# Fitting an antibody to a phage head closure protein

How does a binder cover an oily patch ringed by charges? This site on a Clostridium phage head closure protein sets aromatic side chains among lysines and carboxylates. Burying the rings is favorable, but stripping water from a charge is costly unless a polar partner takes its place.

Target sequence: MKYEIGQFRTTIHIFKKKMITNSMGIQVAKYEKIYSIKAGLITSSIREKEVTLANSNKELTLIKLACRNKEDVTDKDYIFFNDKAYNIRNIQREFNNPCMELLCEEVVE

Starting antibody Fv: VH: QVQLVQSGAEVKKPGASVKVSCKAFGYTFTDYYIHWVRQAPGQGLEWVGWIKISSGETNYAQKFQGRVTMTRDTSISTAYMELSRLRSDDTAVYYCARYTVPLQSADIWGQGTMVTVSS VL: DIQMTQSPSSVSASVGDRVTIACRASESIGEYLNWYQQRPGKAPQLLIYAADILRSGVPSRFSGSGSGTDFTLTINSLQPEDFATYYCQQNYDDLSTFGGGTKLEIK

Predicted complex (target, then binder):
């Protein structure tokens, strides 16, 4: 994974999902922004995925991003890009590389 | 094209009820919340409440508790807001808006429905 | 309820000016703050979410800042289409609330 300085031109935002319990005892999701950083968009594709909860197929955007490594970012975190939220499916890190690669799938819920 | 299309203007007498519809196009209706927001003539925006489309769960501003009912029909991608025991100060444009939990904001708005309450 | 106070209630400015609109929450709301623009006779439109993230297609002359209780919307180099009313909205708790609005008028 080799990246030139000018490759990271796209702003992405990284959010942590937190579950809080409301006064009725119901878990409610909140999303907290932890980073706003520059990234490179490596690939973008559309994939059809069966969504079991909805019992249907949906077209989902898959993206691969490269950015500066952030050690506290995990595959439970979310990427916000171009007004869409993405699950992080995979994070690729190498010890001698200051960057990480994120494989991201569009959120359908 | 993603959009929300609302029912037409209504004129009501005090004490009546009104039911405004909001039909969704171009997106998966059950993935989102619908918020209802009103605006009296010359006034600011006032939040009325939301409905979670997938479950039907609702939450209303205290001011409207007991007078407002929000429902949806997922088979026709339509949300509804019913306001009962109307008063003249309920005269307003009523908006529906798509609320996306990841963005935590109302990103698509209906055109608004004018509800006039007069004797 | 969390109260949202906008100031000023109105401002007159000229094309090319820089304008700052303030929004204050009655208690800390983190960065759970949105900004909307409403042109006369139109529905509101989302400009900024999460305090400082511009919606796609919003011109870069708009910016948001703040966290906790104090927030600002800044418009650099006003254009004719920017004369509108601006609303902040907290989305921190289940009972969302709007600020009272700031009307931006041409001088």
């Amino acid at each position: 994974m080799k990246y030139e300085i000018g490759q990271f031109r796209t702003t992405i935002h990284i959010f942590k999902k937190k579950m809080i319990t409301n006064s009725m005892g119901i878990q409610v999701a909140k999303y907290e922004k932890i980073y706003s950083i520059k990234a490179g968009l490596i690939t973008s594709s559309i994939r059809e995925k069966e969504v079991t909860l909805a019992n249907s197929n949906k077209e989902l955007t898959l993206i691969k991003l490269a950015c500066r490594n952030k050690e506290d970012v995990t595959d439970k975190d979310y990427i916000f890009f171009n007004d869409k939220a993405y699950n992080i499916r995979n994070i690729q890190r190498e010890f001698n590389n200051p960057c990480m690669e994120l494989l991201c799938e569009e959120v359908v819920e | 094209q993603v959009q929300l299309v609302q029912s037409g203007a209504e004129v009501k007498k005090p004490g009546a009820s009104v039911k405004v519809s909001c039909k969704a196009f171009g997106y998966t209706f059950t993935d989102y919340y619908i918020h209802w927001v009103r605006q009296a003539p010359g006034q600011g925006l006032e939040w009325v409440g939301w409905i979670k489309i997938s479950s039907g769960e609702t939450n209303y501003a205290q001011k409207f508790q007991g007078r407002v009912t929000m429902t949806r029909d997922t088979s026709i991608s339509t949300a509804y807001m019913e306001l009962s025991r109307l008063r003249s100060d309920d005269t307003a444009v009523y908006y529906c808006a798509r609320y996306t939990v990841p963005l935590q904001s109302a990103d698509i708005w209906g055109q608004g429905t004018m509800v006039t309450v007069s004797s | 309820d969390i109260q949202m106070t906008q100031s000023p209630s109105s401002v007159s400015a000229s094309v090319g000016d820089r304008v700052t609109i303030a929004c204050r929450a009655s208690e800390s709301i983190g960065e759970y703050l949105n900004w909307y623009q409403q042109r006369p006779g139109k529905a509101p439109q989302l400009l900024i979410y999460a305090a400082d993230i511009l919606r796609s297609g919003v011109p870069s002359r708009f910016s948001g800042s703040g966290s906790g209780t104090d927030f600002t919307l800044t418009i650099n180099s006003l254009q004719p289409e920017d004369f509108a009313t601006y609303y902040c909205q907290q989305n921190y708790d289940d009972l969302s609330t709007f600020g009272g609005g700031t009307k931006l008028e041409i001088k």

Every structure and binding verdict here is computed, not measured. Numbering runs sequentially along each chain. Binder residues are marked heavy or light, and each mutant is built on and compared with the incumbent, the best design so far.

## Mutant 1

Light Y32 rests on target K30 and Y31, and light S56 hydrogen-bonds to target N82 and D83. Does heavy E57→R + light Y32→P + light S56→N + light D93→S leave binding better or worse?

Prediction: worse. Light N56 keeps some hydrogen bonding, but light P32 makes no stable contact. Proline lacks both the aromatic ring and a hydrogen-bond donor, a likely cost.

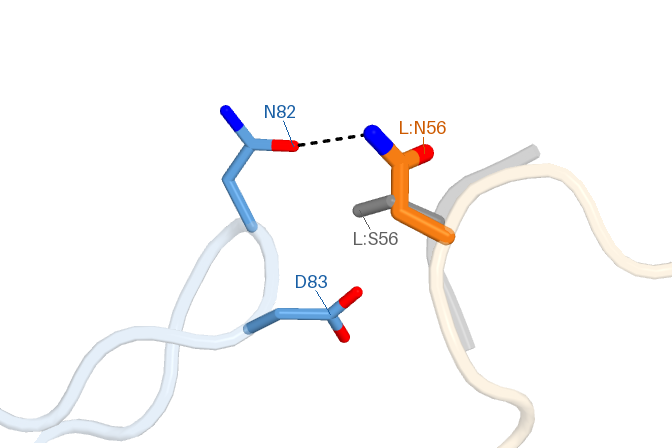
Light S56→N beside target N82 and D83, with the old side chain gray, the new orange and the target blue. Only one of the repeated predictions is pictured each time, with dashes for its possible hydrogen bonds; the text counts only contacts that most of the models share.

## Mutant 2

Heavy P102, in CDR-H3, touches target F80 and A85, while heavy Y33 and S54 lack steady partners. Should heavy Y33→Q + heavy S54→K + heavy P102→I + light S56→H go into affinity maturation?

Prediction: yes, it seems to boost binding and becomes the incumbent. Heavy I102 keeps proline's partners and adds target Y31, Y78 and V107. Filling this hydrophobic patch probably helps, though no substitution is tested alone.

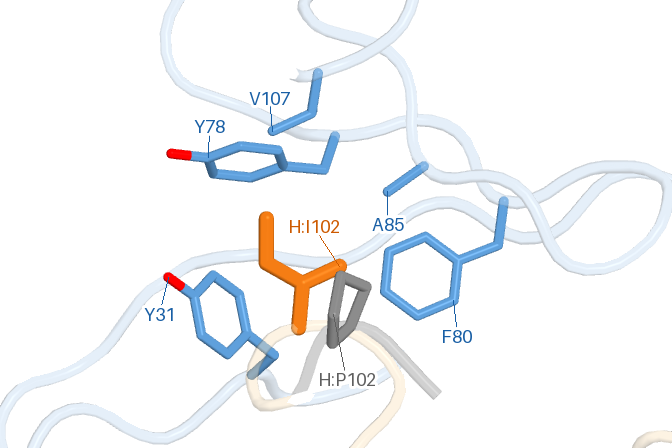
Heavy P102→I among target Y31, Y78, F80, A85 and V107.

## Mutant 3

Light H56 lies against target N82, while light N91, D93 and D94 hydrogen-bond to target K30, S23 and N22, respectively. How does light H56→E + N91→W + D93→T + D94→V change affinity?

Prediction: it probably lowers it. Light E56 and W91 preserve the old contacts, and light V94 meets target V28. That packing apparently cannot repay the lost hydrogen bonds of the aspartates.

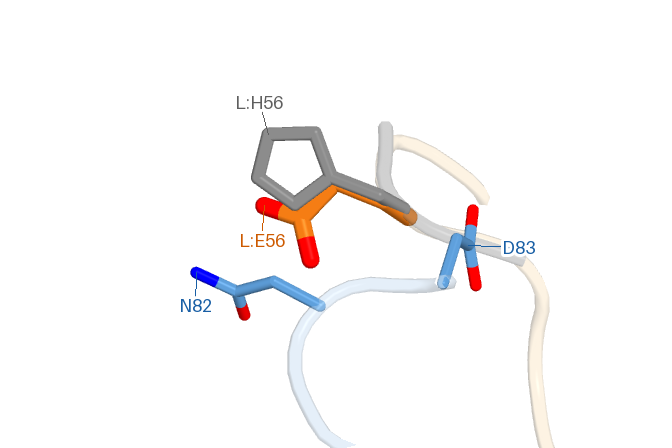
Light H56→E beside target N82 and D83.

## Mutant 4

Light I53 sits against target H13, F15 and K33, and light Y32 against target K30 and Y31. Does the light Y32→G + I53→W + L54→V mutant hold on more tightly?

Prediction: seemingly not; its grip loosens greatly. No reliable binding arrangement emerges, so contacts cannot explain the loss. Removing one ring while crowding in another elsewhere may spoil the fit.

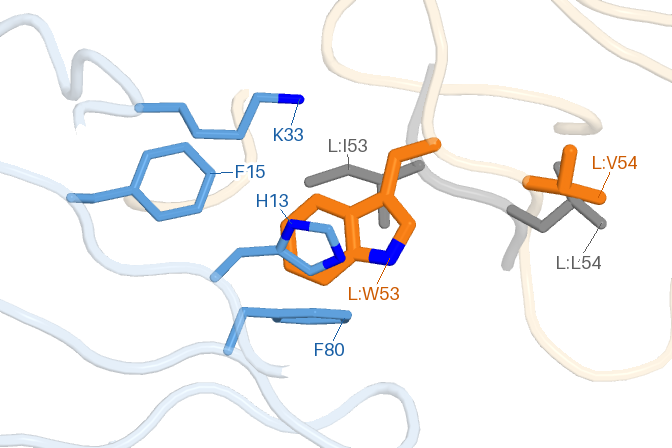
Light I53→W + L54→V near target H13, F15, K33 and F80.

## Mutant 5

Heavy L103 contacts target F80 and D83, and light E31 and D52 both pair with target K33. Is binding better or worse with heavy L103→V + light E31→D + light D52→E + light L54→H?

Prediction: neither; it looks about equal, so the incumbent stays. Both salt bridges survive, and heavy V103 touches target F15 and F80. Conserving charge and hydrophobic character seems sufficient here.

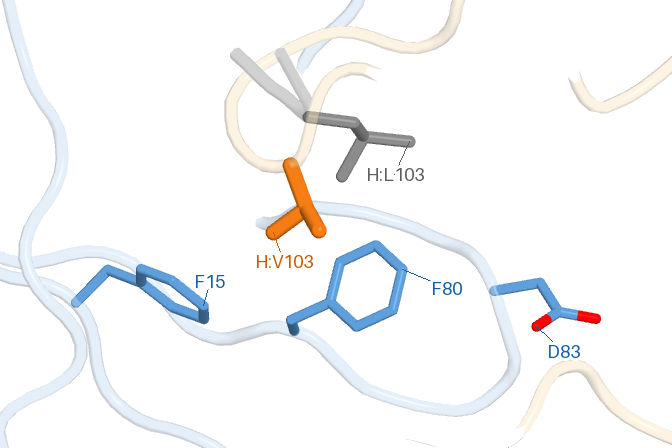
Heavy L103→V near target F15, F80 and D83.

## Mutant 6

Heavy I102 fills the hydrophobic patch, whereas light R55 only grazes target D83. Should we advance heavy I102→G + light A51→D + light R55→K + light N91→Q?

Prediction: no, it seems to undermine binding. Heavy G102 scarcely reaches target F80 and A85, and heavy L103 also loses its hold on that phenylalanine. Without a side chain, glycine presumably leaves the patch uncovered.

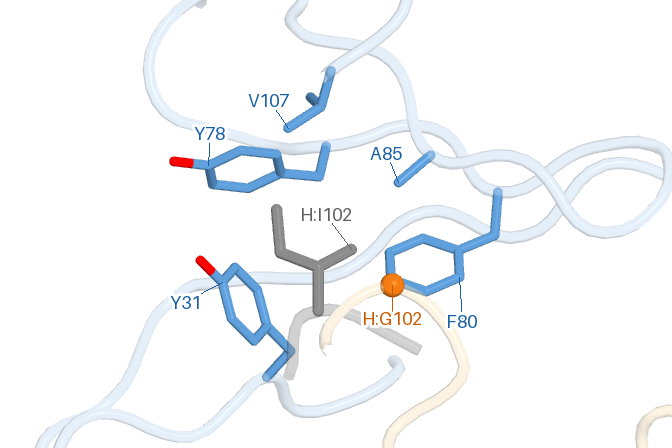
Heavy I102→G among target Y31, Y78, F80, A85 and V107.

## Mutant 7

Heavy I102 covers the patch, heavy A106 has no stable partner, and light H56 contacts target N82 and D83. What does heavy I102→K + heavy A106→L + light R55→K + light H56→S do to affinity?

Prediction: it probably leaves it unchanged, and the incumbent stands. Heavy K102 surrenders the aromatic contacts, but its backbone hydrogen-bonds to target E109, and light K55 forms a salt bridge with target D83. Polar gains may offset lost packing.

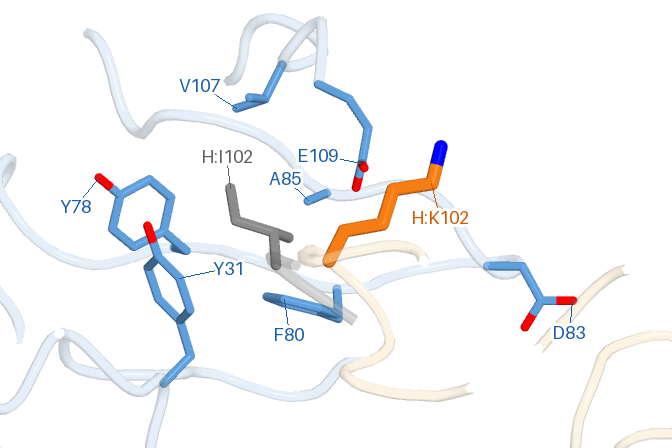
Heavy I102→K near target Y31, Y78, F80, A85 and E109.

## Mutant 8

Light D52 pairs with target K33 and heavy I102 occupies the patch, while heavy S105 and light G30 make no lasting contact. Does heavy I102→G + heavy S105→L + light G30→E + light D52→G tighten the grip?

Prediction: seemingly not; it loosens sharply. Both glycines lose contact, and heavy Q104 releases target Y31. A new salt bridge from light E30 to target K18 appears to be poor compensation.

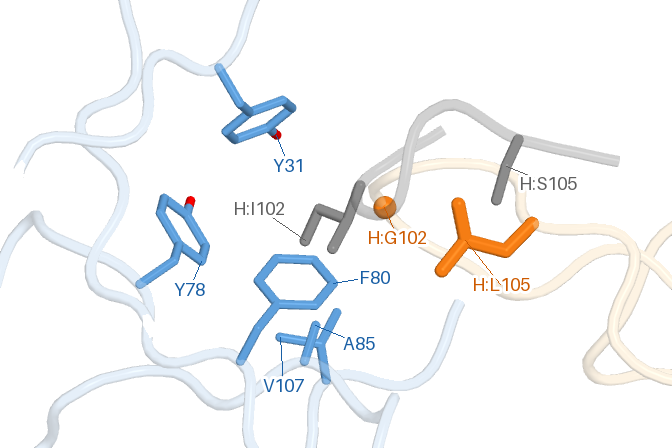
Heavy I102→G + S105→L with target Y31, Y78, F80, A85 and V107.

## Mutant 9

Heavy D31 forms a salt bridge with target K58 and lies against target E109. Heavy K52, Y99 and T100 have no steady partners. Does heavy D31→H + K52→R + Y99→A + T100→E bind better or worse than the incumbent?

Prediction: better, and it takes over. The binder shifts, placing heavy H31 on target V108, and heavy E100 and light Y49 on target F80. Broader packing, and removing an acid next to target E109, may outweigh the lost salt bridge. The shift makes credit hard to assign.

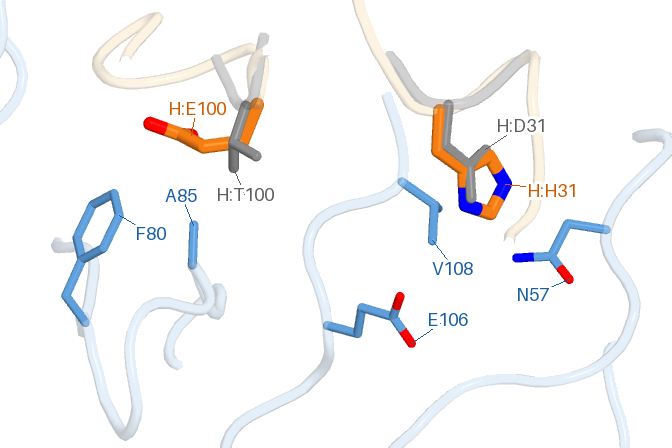
Heavy D31→H + T100→E near target F80 and V108, with the old binder overlaid on the new pose.

## Mutant 10

Heavy I102 still spans the patch out to target V107, and heavy K54 brushes target E109. Does heavy T28→L + heavy K54→H + heavy I102→F + light R55→H belong in affinity maturation?

Prediction: no, binding seems to weaken. Heavy F102 trades target V107 for F15, while heavy H54 and light H55 gain hydrogen bonds. These contacts do not explain the decline; perhaps a flat ring fits less well than a branched chain.

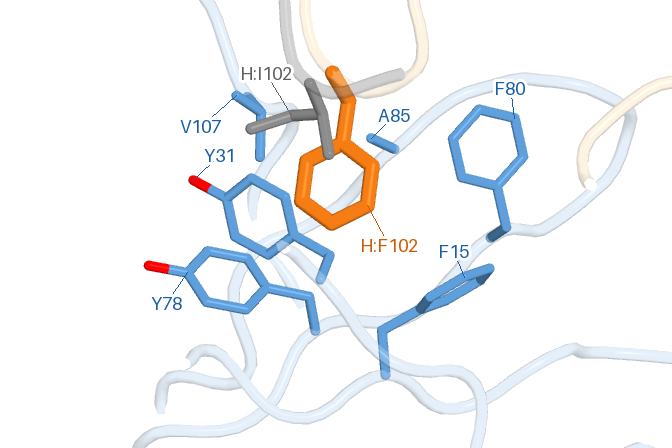
Heavy I102→F among target F15, Y31, Y78, F80 and V107.

## Mutant 11

Heavy S105 and A106, in CDR-H3, and light L95, in CDR-L3, have no steady hold on the target. How does heavy S105→N + heavy A106→L + light L95→R affect affinity?

Prediction: it probably raises it, giving a new incumbent. The replacements make no stable contact either. However, heavy V101 now rests on target V107 and V108, and heavy H31 bonds backbone to backbone with target E109. This suggests an indirect effect on loop positioning.

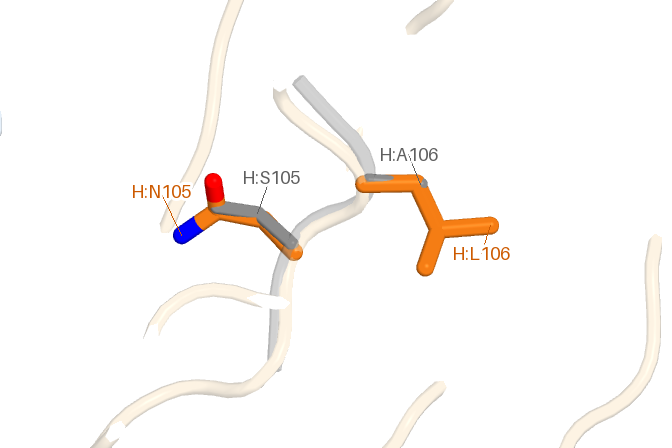
Heavy S105→N + A106→L, with no target residue close enough to draw.

## Mutant 12

Heavy L103 touches target F15 and F80, light D52 pairs with target K33, and light Y92 lies along target K30. Does heavy L103→I + light D52→Y + light Y92→D hold the target more firmly?

Prediction: seemingly not; its hold is far weaker. Heavy I103 keeps leucine's partners and light D92 gains a salt bridge to target K30, but light Y52 merely leans on target K33. Losing that charge pair, and another between heavy R52 and target E109, plausibly dominates.

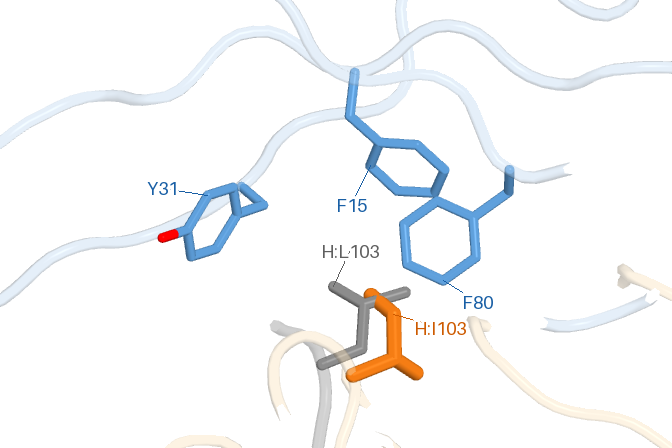
Heavy L103→I beside target F15, Y31 and F80.

## Mutant 13

Light I53 nestles among target H13, F15 and K33, while light E31 and L54 only skim the surface. Is binding better or worse after light E31→M + I53→A + L54→N + Y92→I?

Prediction: much worse. Light I92 retains tyrosine's contacts with target K30, but light A53 reaches only target H13. Alanine is probably too small for the space isoleucine fills.

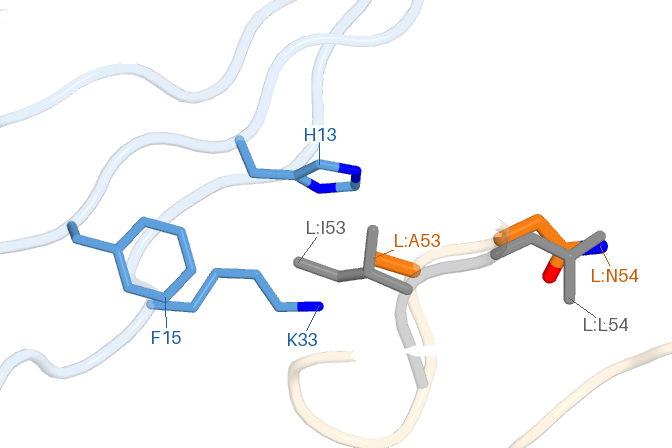
Light I53→A + L54→N beside target H13, F15 and K33.

## Mutant 14

Heavy E100 rests on target F80, part of the patch under heavy I102. Should heavy E100→R + heavy I102→K + light R55→K go forward?

Prediction: no, it seems to erode binding. Heavy R100 and K102 hydrogen-bond to the target backbone but abandon target F80, and heavy V101 loses packing too. Unlike in mutant 7, light K55 gains no salt bridge, so compensation may fall short.

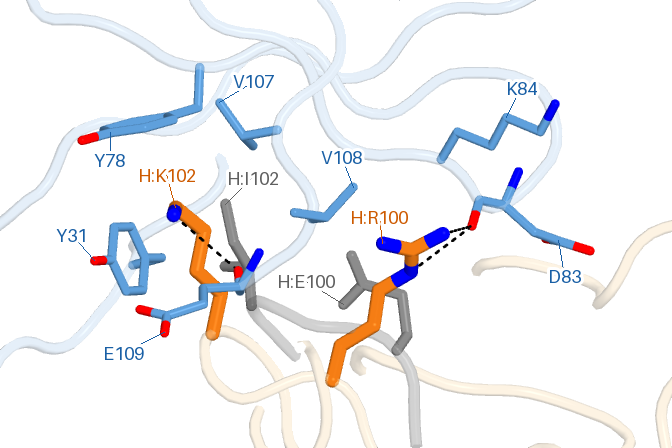
Heavy E100→R + I102→K near target Y31, Y78, D83 and E109.

## Mutant 15

Heavy H31 meets target V108 and E109, heavy E100 meets target F80, and light Y92 meets target K30. Does heavy H31→F + heavy Q33→N + heavy E100→I + light Y92→W grip more tightly?

Prediction: seemingly not; the grip stays similar and the incumbent remains. Heavy F31 adds target K58 and L60, heavy N33 hydrogen-bonds to target E109, and light W92 adds target I20. The old contacts persist, but why the extra ones bring no benefit is unclear.

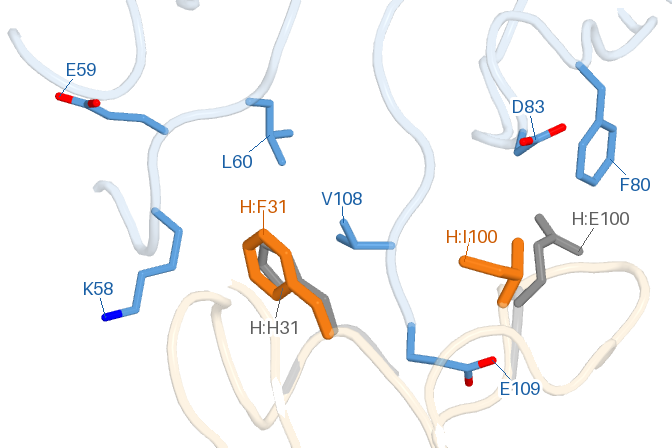
Heavy H31→F + E100→I near target K58, L60, F80 and V108.

## Mutant 16

Light D52 pairs with target K33, light I53 covers target H13, F15 and K33, and heavy I102 fills the patch. Does heavy I102→F + light D52→M + light I53→Q leave binding better or worse?

Prediction: far worse. Light M52 cannot form the salt bridge, light Q53 hydrogen-bonds to target H13 but leaves F15, and heavy F102 again misses target V107. Each loss may contribute.

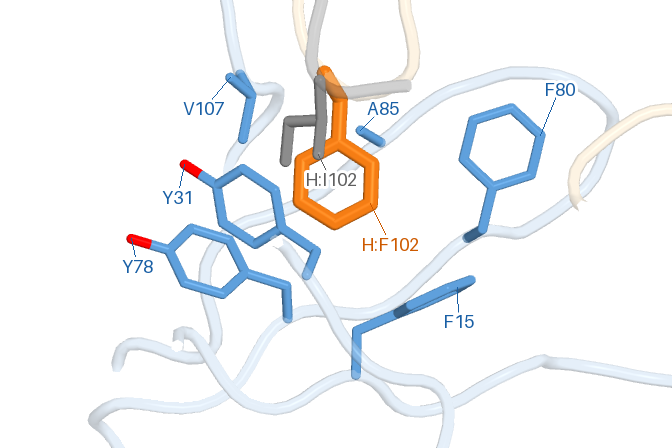
Heavy I102→F with target F15, Y31, Y78, F80 and V107.

## What this target wants

The best design is mutant 11, which also carries the substitutions of mutants 2 and 9 and is predicted to bind far better than the start.

Final sequence: VH: QVQLVQSGAEVKKPGASVKVSCKAFGYTFTHYQIHWVRQAPGQGLEWVGWIRIKSGETNYAQKFQGRVTMTRDTSISTAYMELSRLRSDDTAVYYCARAEVILQNLDIWGQGTMVTVSS VL: DIQMTQSPSSVSASVGDRVTIACRASESIGEYLNWYQQRPGKAPQLLIYAADILRHGVPSRFSGSGSGTDFTLTINSLQPEDFATYYCQQNYDDRSTFGGGTKLEIK

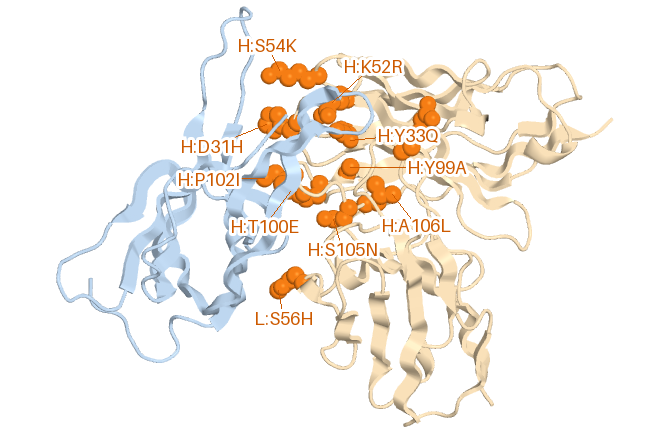
The final complex, with the target pale blue, the binder pale orange and the changed side chains as orange spheres.

The predictions favor a hydrophobic CDR-H3 tip, with heavy V101, I102 and L103 covering the target's aromatic patch and neighboring valines. Isoleucine looks best at heavy 102, while valine seems tolerable at heavy 103. Histidine or phenylalanine at heavy 31 suits target V108, and residues outside direct contact may help position the loops.

On the light chain, they favor tyrosine at 32 against target K30 and Y31, an acid at 52 for target K33, and isoleucine at 53 against target H13 and F15. Light Y49 and H56 supply hydrogen bonds to target D83.

They disfavor glycine or phenylalanine at heavy 102, where lysine breaks even only alongside polar gains. They also disfavor proline or glycine at light 32, an uncharged light 52, and a tiny, bulky or polar light 53. Because substitutions come in groups, these preferences are inferences, but the pattern recurs: new contacts at the rim seldom restore predicted affinity once the central packing or the salt bridge to target K33 is lost.